Target, the Co2+/Mg2+ efflux protein ApaG from a Saprospiraceae bacterium: MTSLTTKGVNVDIKVDFHTESDTDGRAGFIFIYHISIRNHNRFPVQLLSRHWRIFDSNGEVRYVDGEGVVGLQPIIEPDQIFDYSSFCNLSTELGTMSGTYTLENLHSGNLFEVDIPTFELATPAIMN

Starting nanobody, numbered sequentially along the chain: EVQLVESGGGLVQAGGSLRLSCVASGITIEHLILAWYRQPPGNERDWVATIHLDFTLYADSVKGRFTVSRDNAKNTLYLQMNSLEPEDTATYYCWDFNHYIWGQGTLVTVSS

Predicted complex (target, then binder):
Amino acid sequence: MTSLTTKGVNVDIKVDFHTESDTDGRAGFIFIYHISIRNHNRFPVQLLSRHWRIFDSNGEVRYVDGEGVVGLQPIIEPDQIFDYSSFCNLSTELGTMSGTYTLENLHSGNLFEVDIPTFELATPAIMN
Amino acid sequence: EVQLVESGGGLVQAGGSLRLSCVASGITIEHLILAWYRQPPGNERDWVATIHLDFTLYADSVKGRFTVSRDNAKNTLYLQMNSLEPEDTATYYCWDFNHYIWGQGTLVTVSS
């Protein structure tokens, strides 16, 4: 479990390995990550977009940018938690993810970024 | 209370088709990671298929024969099983990766 608080917003991450899969002729290692976002500010925030950096141990780096998460732009009230889960596909058994969320302070209208701490994606076979 | 309830199992001849349903209550499934597993008699549960948003994944043994889908309006996960073989005989379970919840299972028996 990996955790980081940025500007009053806590991001907690848990990762599970799901399966090795061949999707559309591409072999891959499918990881599920579970994210909890807690708002410790006195103002509500809205998650507007995400930016991911994905490192695969074969040296490949890719970026994912998109609106919201899992098709939602949740509003997270003071002291509220929003939970979601999603996939990451690696070509190898080991890699990392990191990134940022862009949030809006709904009282001021100001945008700000919160950090997603770097976390490891690893299959059970390479863990000791 | 959150529940997953499977239905649609039964006896079918080899080469036949069957559609399983998993109705969720107490949660909305649209944004979840959901899967089908099966447990053949006397064996461990095996992964069959997973769906998340627009993405689907299948075990090699069922690719091309089985299709996972969902109907968000009915809050229901489906497994369409075609070209069934006796080796597909198992109790089929739906699984919620977000909440770690199993359904109760529905038995599928494929006769030759």

All structures and effects on binding here are computed predictions, and none has been tested by experiment.

## Step 1: I33E/T50K/L53M

In the starting binder, Ile33 rests on target Ile32, Ser85, Ser86 and Phe87. Thr50 hydrogen-bonds to target His18 and touches Phe87, while Leu53 meets target Val70. Would I33E/T50K/L53M make predicted binding worse or better?

Result: Much worse, so the starting design remains the current lead. The variant finds no reliable placement. Burying charges against a largely nonpolar patch is a plausible cause, though no replacement is tested alone.

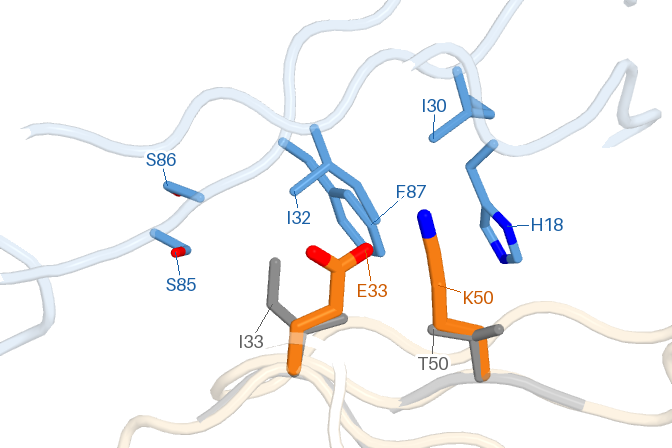
I33E/T50K overlaid on the starting pose near target His18, Ile32 and Phe87, with old side chains gray, new ones orange and target residues blue. In every panel, a dashed line is a polar contact in that particular model; the text goes by what most predictions agree on, which may be fewer bonds.

## Step 2: N98L

Binder Asn98, in CDR3, only grazes target Tyr84 and Ser85. Does N98L improve predicted affinity?

Result: No, predicted affinity drops, and the lead stands. Leucine lies against target His34, Asp83 and Tyr84. This closer contact does not explain the loss.

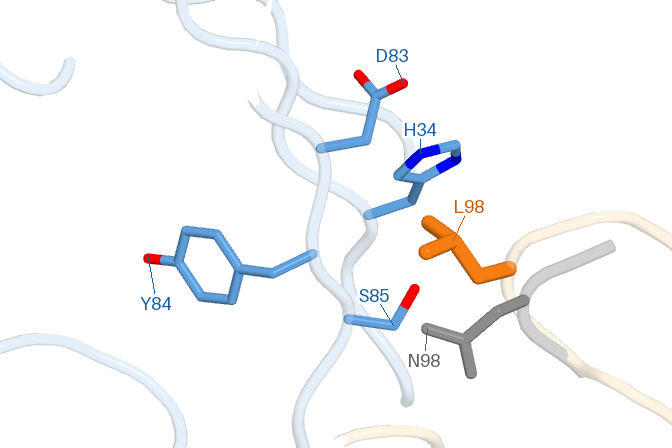
N98L beside target His34, Asp83, Tyr84 and Ser85.

## Step 3: I33L/H52L/N98L

Binder Ile33, in CDR1, sits on target Ile32 and the Ser85–Phe87 strand. His52, in CDR2, hydrogen-bonds to target Ser86 and touches Phe87, while Asn98 brushes target Tyr84 and Ser85. Does I33L/H52L/N98L retain, exceed or fall short of the current lead's modeled binding?

Result: It exceeds it and becomes the current lead. Leu33 keeps its target neighbors except Phe87, Leu52 spans target Val70, Ser86 and Phe87, and Leu98 meets target Asp83 and Tyr84. Binder His31 reaches target Gly71, and the backbone of binder Phe97 gains a hydrogen bond to target Ser85. Meanwhile, Thr50 leaves target Phe87 and Tyr100 loses its bond to target Asp16.

Leucine may suit the nonpolar space between target Val70 and Phe87, but the credit belongs to the group. Since N98L alone is harmful, its effect may depend on its companions.

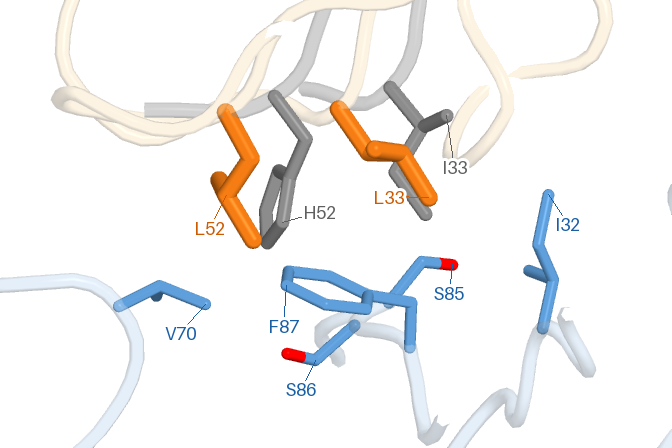
I33L/H52L among target Ile32, Val70, Ser85, Ser86 and Phe87.

## Step 4: L98H

Binder Leu98 lies against target Asp83 and Tyr84. Would the L98H variant be expected to bind less well than the current lead?

Result: Yes, far less well, so Leu98 stays. Histidine keeps target Asp83 but loses Tyr84, and the backbone bond from binder Phe97 to target Ser85 disappears. A flat, polar ring probably fits here less well than leucine.

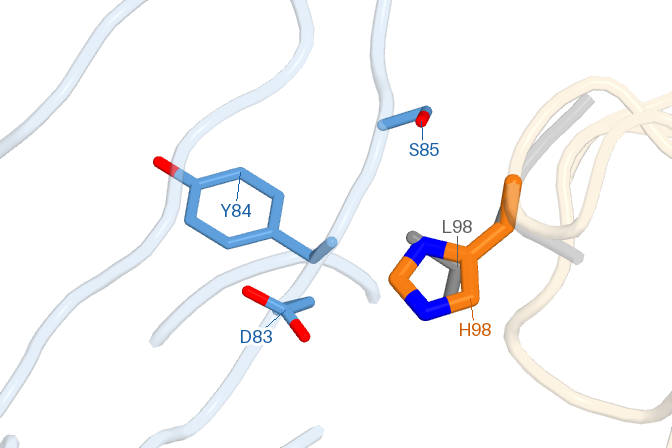
L98H beside target Asp83, Tyr84 and Ser85.

## Step 5: L32S/Y100L

Binder Leu32, in CDR1, has no consistent target contact, while Tyr100, in CDR3, hydrogen-bonds to target His34. How does L32S/Y100L rate for predicted binding?

Result: Beneficial, most likely, and both replacements join the current lead. Neither new residue steadily touches the target, and both the tyrosine's bond and binder Phe97's backbone bond to target Ser85 are lost. The contacts leave this gain unexplained.

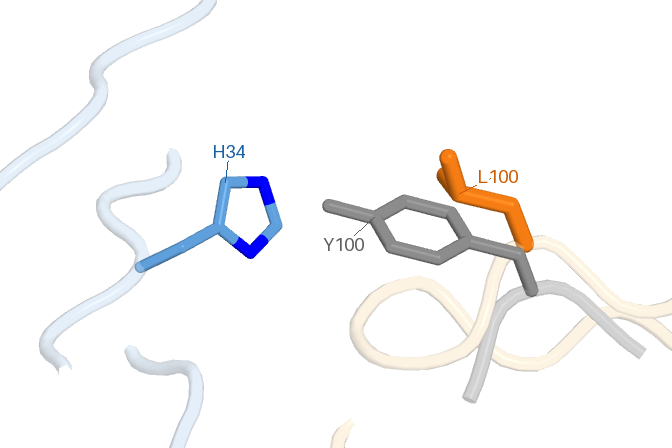
Y100L near target His34.

## Step 6: T50L

Binder Thr50, in CDR2, hydrogen-bonds to target His18. True or false: the T50L variant is predicted to bind less tightly than the current lead.

Result: True, and Thr50 is kept. Leucine touches target His18 but has no hydroxyl to bond with it, suggesting that a small polar group is worth more here than added bulk.

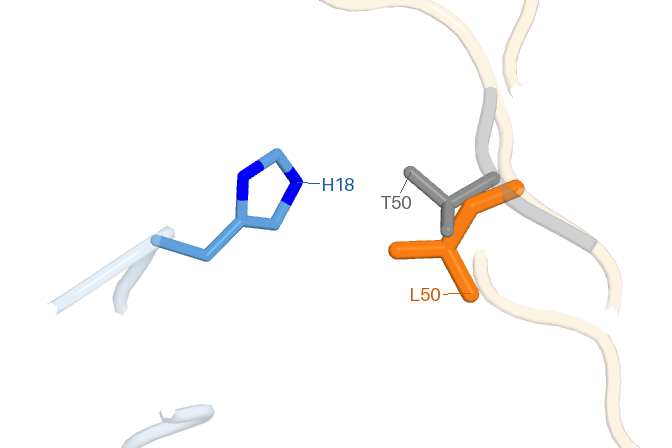
T50L beside target His18.

## Step 7: F55R

Binder Phe55, in CDR2, leans on target Phe87. Would F55R make modeled binding worse or better?

Result: Worse, so Phe55 stays. Arginine still touches target Phe87 and adds a hydrogen bond to its backbone, and binder Leu33 and Leu57 also reach that residue. These additions may not repay the loss of an aromatic pairing or the cost of drawing a charge out of water.

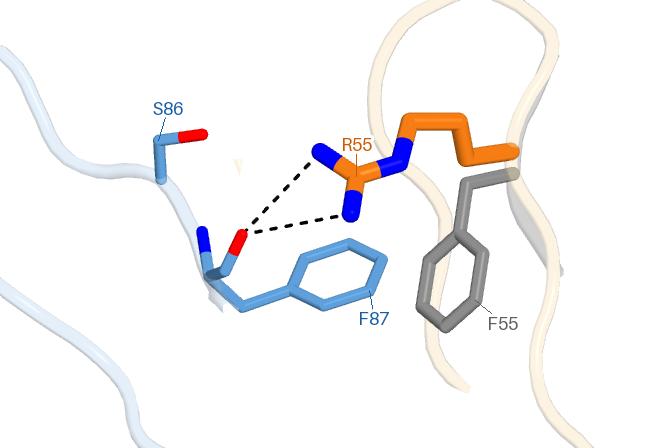
F55R beside target Ser86 and Phe87.

## Step 8: L53W/F55V

In the binder's CDR2, Leu53 covers target Val70 and Phe55 meets target Phe87. Does L53W/F55V improve computed affinity?

Result: No, computed affinity drops sharply, and the lead is unchanged. No convincing bound arrangement emerges. Tryptophan may crowd the target's Val70 loop, or valine may be too short for Phe87, but the effects cannot be separated.

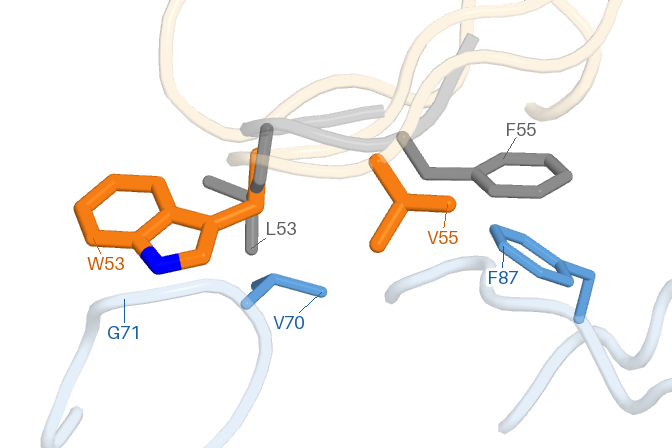
L53W/F55V with target Val70, Gly71 and Phe87.

## Step 9: H31M/L53Q

Binder His31, in CDR1, lies along the target's Val70–Leu72 loop and hydrogen-bonds to the Val70 backbone. Binder Leu53 also touches that valine. Does H31M/L53Q retain, exceed or fall short of the current lead's predicted binding?

Result: It falls far short and is dropped. Met31 touches target Val70 and Leu72 without the hydrogen bond, Gln53 only skims the loop, and binder Leu52 loses target Val70. Together, the replacements seem to remove both polar and nonpolar support for this loop.

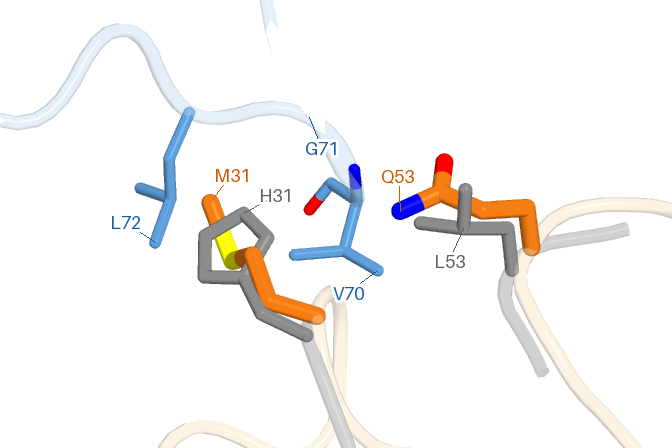
H31M/L53Q with target Val70, Gly71 and Leu72.

## Step 10: F55I/L57Q

Binder Phe55 contacts target Phe87, and its CDR2 neighbor Leu57 rests on target Ser21 and Ile30. Would F55I/L57Q be expected to bind less well than the current lead?

Result: Yes, far less well, and neither replacement is kept. Ile55 still meets target Phe87, Gln57 touches target Ile30 and Phe87, and binder Leu53 reaches target Gly71. However, binder Thr50 loses its bond to target His18, so the pair may shift how CDR2 sits.

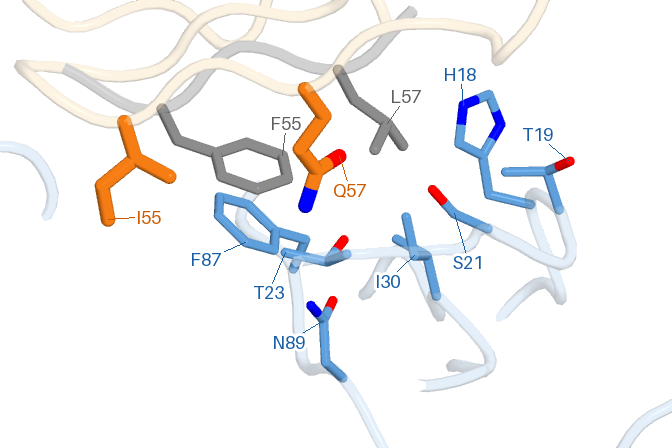
F55I/L57Q among target His18, Ser21, Ile30 and Phe87.

## Step 11: L52Y/F97S/L98Y

Binder Leu52 spans target Val70, Ser86 and Phe87. In CDR3, Phe97 covers target His18 and Ile32, and Leu98 meets target Asp83 and Tyr84. How does L52Y/F97S/L98Y rate for modeled binding?

Result: Very harmful, most likely, and the lead stands. The binder settles differently, with Tyr52 on target Leu94, Glu120 and Ile126. Ser97 grazes target Thr96 and Thr118, and the Tyr98 backbone bonds to target Thr118. Enlarging the leucines while removing the phenylalanine ring probably spoils the fit to the original site.

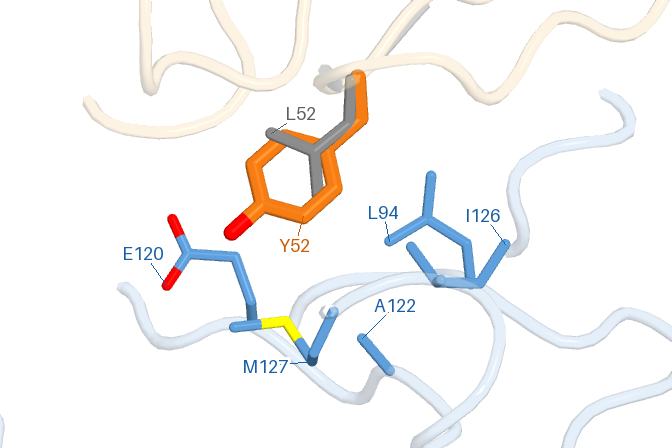
L52Y near target Leu94, Glu120 and Ile126, with the lead overlaid on the variant's pose.

## Step 12: F97T

The ring of binder Phe97 lies on target His18 and Ile32. True or false: F97T is predicted to bind less tightly than the current lead.

Result: True, so Phe97 remains. Threonine makes only glancing contact with target Ile32, His34 and Ser85. It is probably too small to cover the surface beneath the ring.

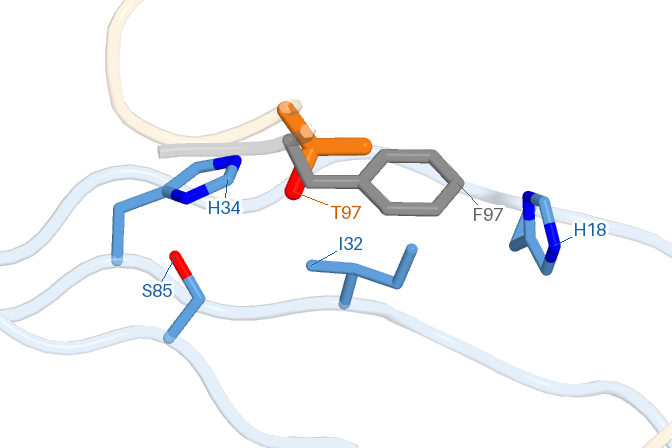
F97T among target His18, Ile32, His34 and Ser85.

## Step 13: F55I/F97Y

Binder Phe55 meets target Phe87, while binder Phe97 meets target His18 and Ile32. Would F55I/F97Y make predicted binding worse or better?

Result: Much worse, and both phenylalanines stay. The variant cannot be placed with confidence. Tyrosine's hydroxyl may lack room or a partner, but F55I also features in the loss at step 10, so either could be responsible.

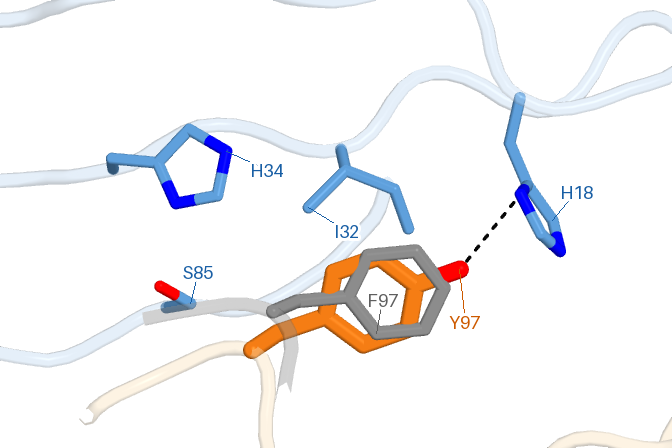
F97Y with target His18, Ile32, His34 and Ser85.

## Step 14: T50G/L53Y

Binder Thr50 bonds to target His18, and binder Leu53 touches target Val70. Does T50G/L53Y improve predicted affinity?

Result: No, predicted affinity falls steeply, leaving the lead unchanged. No dependable complex forms in the model. Glycine removes the bonding hydroxyl and may loosen CDR2, while tyrosine may be too bulky beside the target loop.

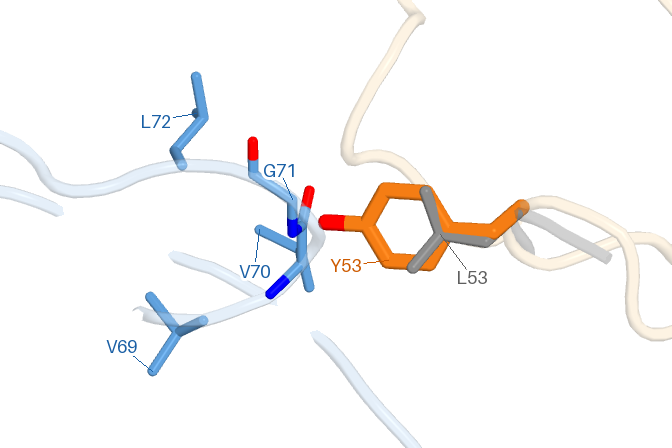
L53Y overlaid on the lead's pose near target Val69, Val70, Gly71 and Leu72.

## Step 15: L98M

Binder Leu98 rests on target Asp83 and Tyr84. Does L98M retain, exceed or fall short of the current lead's computed binding?

Result: It falls short, so leucine stays. Methionine keeps those contacts and adds target Ser85. Holding its more flexible chain still may cost more than the added contact returns.

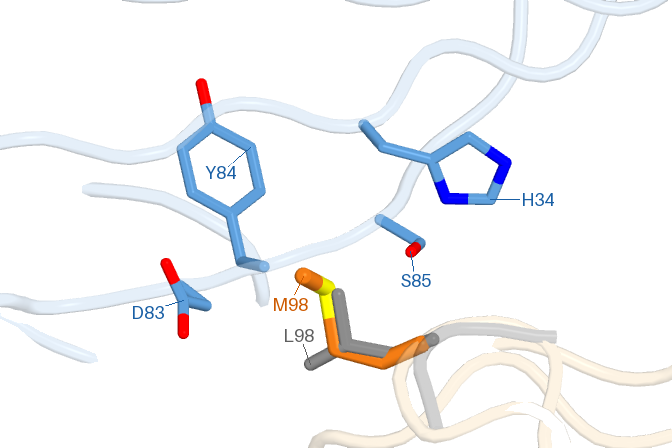
L98M beside target His34, Asp83, Tyr84 and Ser85.

## Step 16: L52I/F55L/L98A

Binder Leu52 touches target Val70 and Ser86 and shares target Phe87 with binder Phe55. Leu98 covers target Asp83 and Tyr84. Would L52I/F55L/L98A be expected to bind less well than the current lead?

Result: Yes, far less well, and it is set aside. Its position on the target is uncertain. All the new side chains are nonpolar, which suggests that shape and size matter as well as hydrophobicity.

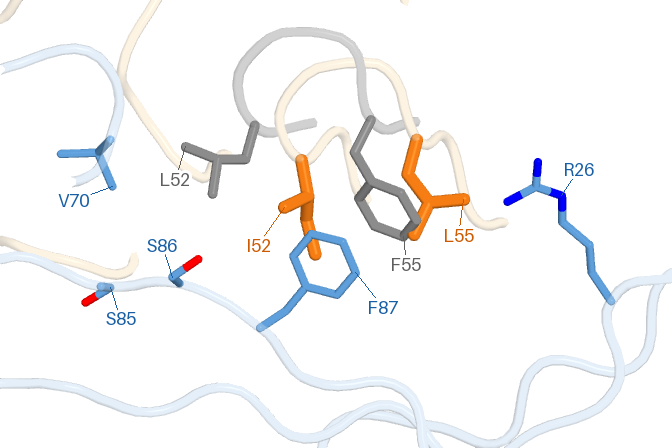
L52I/F55L with target Arg26, Val70, Ser85, Ser86 and Phe87.

## Step 17: E30A/L98N

Binder Glu30, in CDR1, makes no lasting target contact, while Leu98 meets target Asp83 and Tyr84. How does E30A/L98N, which restores the starting asparagine, rate for predicted binding?

Result: Very harmful, most likely, so neither is kept. Ala30 also lacks steady contact, while Asn98 keeps leucine's neighbors and hydrogen-bonds to target Ser85. These contacts do not explain the loss. Asparagine outperforms leucine in step 2, so either the preference has changed with the surrounding residues or Glu30 matters indirectly.

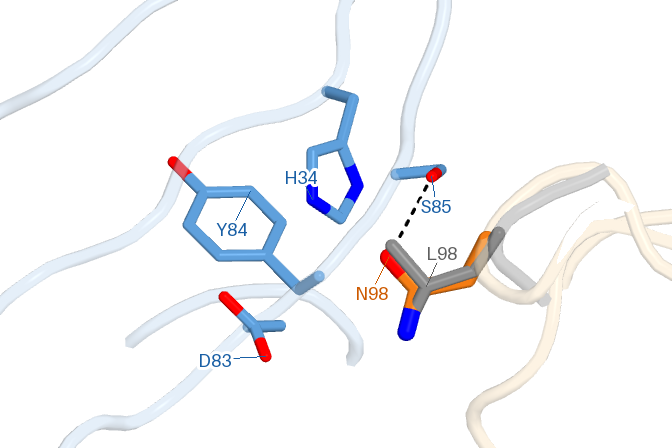
L98N beside target His34, Asp83, Tyr84 and Ser85.

## Step 18: L100R

Binder Leu100, in CDR3, has no regular partner on the target. True or false: L100R is predicted to bind less tightly than the current lead.

Result: False; it is predicted to bind more tightly and becomes the current lead. Arg100 forms a salt bridge with target Asp16. Its long, positively charged side chain probably helps by reaching a carboxylate that leucine cannot pair with.

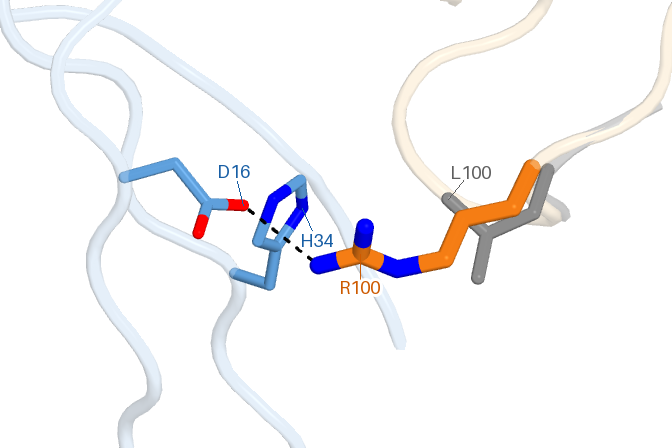
L100R near target Asp16 and His34.

## Step 19: F55P/L57I

Binder Phe55 lies against target Phe87, and binder Leu57 against target Ile30. Would F55P/L57I make modeled binding worse or better?

Result: Much worse, and the lead holds. Ile57 touches target Ile30 and Phe87, but Pro55 hardly reaches that phenylalanine. Losing the aromatic contact and constraining the CDR2 backbone are plausible causes, although L57I may contribute.

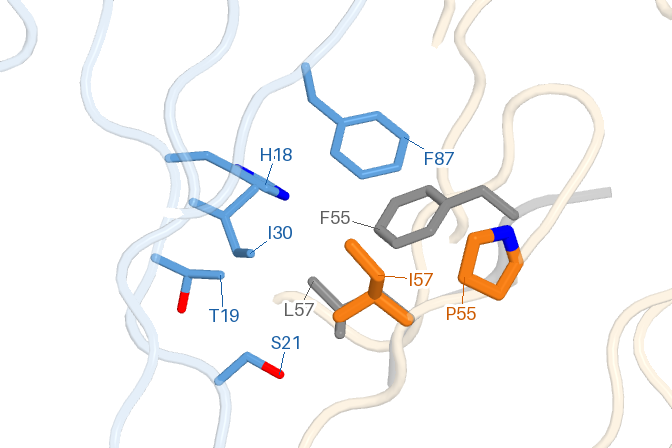
F55P/L57I among target His18, Thr19, Ser21, Ile30 and Phe87.

## What the predictions favor

The best design overall comes from step 18. It carries L32S/I33L/H52L/N98L/Y100R, has a confidently modeled interface, and is predicted to bind far better than the start.

Final sequence: EVQLVESGGGLVQAGGSLRLSCVASGITIEHSLLAWYRQPPGNERDWVATILLDFTLYADSVKGRFTVSRDNAKNTLYLQMNSLEPEDTATYYCWDFLHRIWGQGTLVTVSS

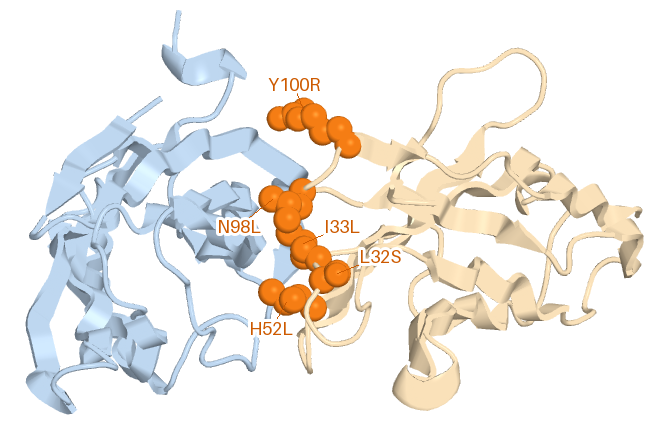
The final complex, with the target pale blue, the binder pale orange and side chains that differ from the start as orange spheres.

The predictions favor closely fitted nonpolar side chains across the target's strands and adjoining loop. Binder Phe55 suits target Phe87, and binder Phe97 suits target His18 and Ile32; replacing either alone lowers predicted binding. Leucines fill in around them: binder position 33 on target Ile32, Ser85 and Ser86, position 52 between Val70 and Phe87, 53 on Val70, and 57 on Ile30. Evidence for these comes only from combined replacements. At binder position 98, over target Asp83 and Tyr84, leucine is favored over histidine or methionine once Leu33 and Leu52 are present.

The favored polar residues have specific partners. Binder His31 bonds to the backbone of target Val70, the small Thr50 bonds to target His18, and the positive Arg100 pairs with target Asp16. The binder's framework Trp47 also bonds to target His18, though it is never varied.

The predictions disfavor combinations that put charges at binder positions 33 and 50, large aromatics at 52 or 53, or smaller side chains at 55. Added contacts alone are a poor guide, as Arg55 and Met98 show. In these models, the target prefers a binder that keeps its aromatic and leucine surface intact and offers a positive charge within reach of Asp16.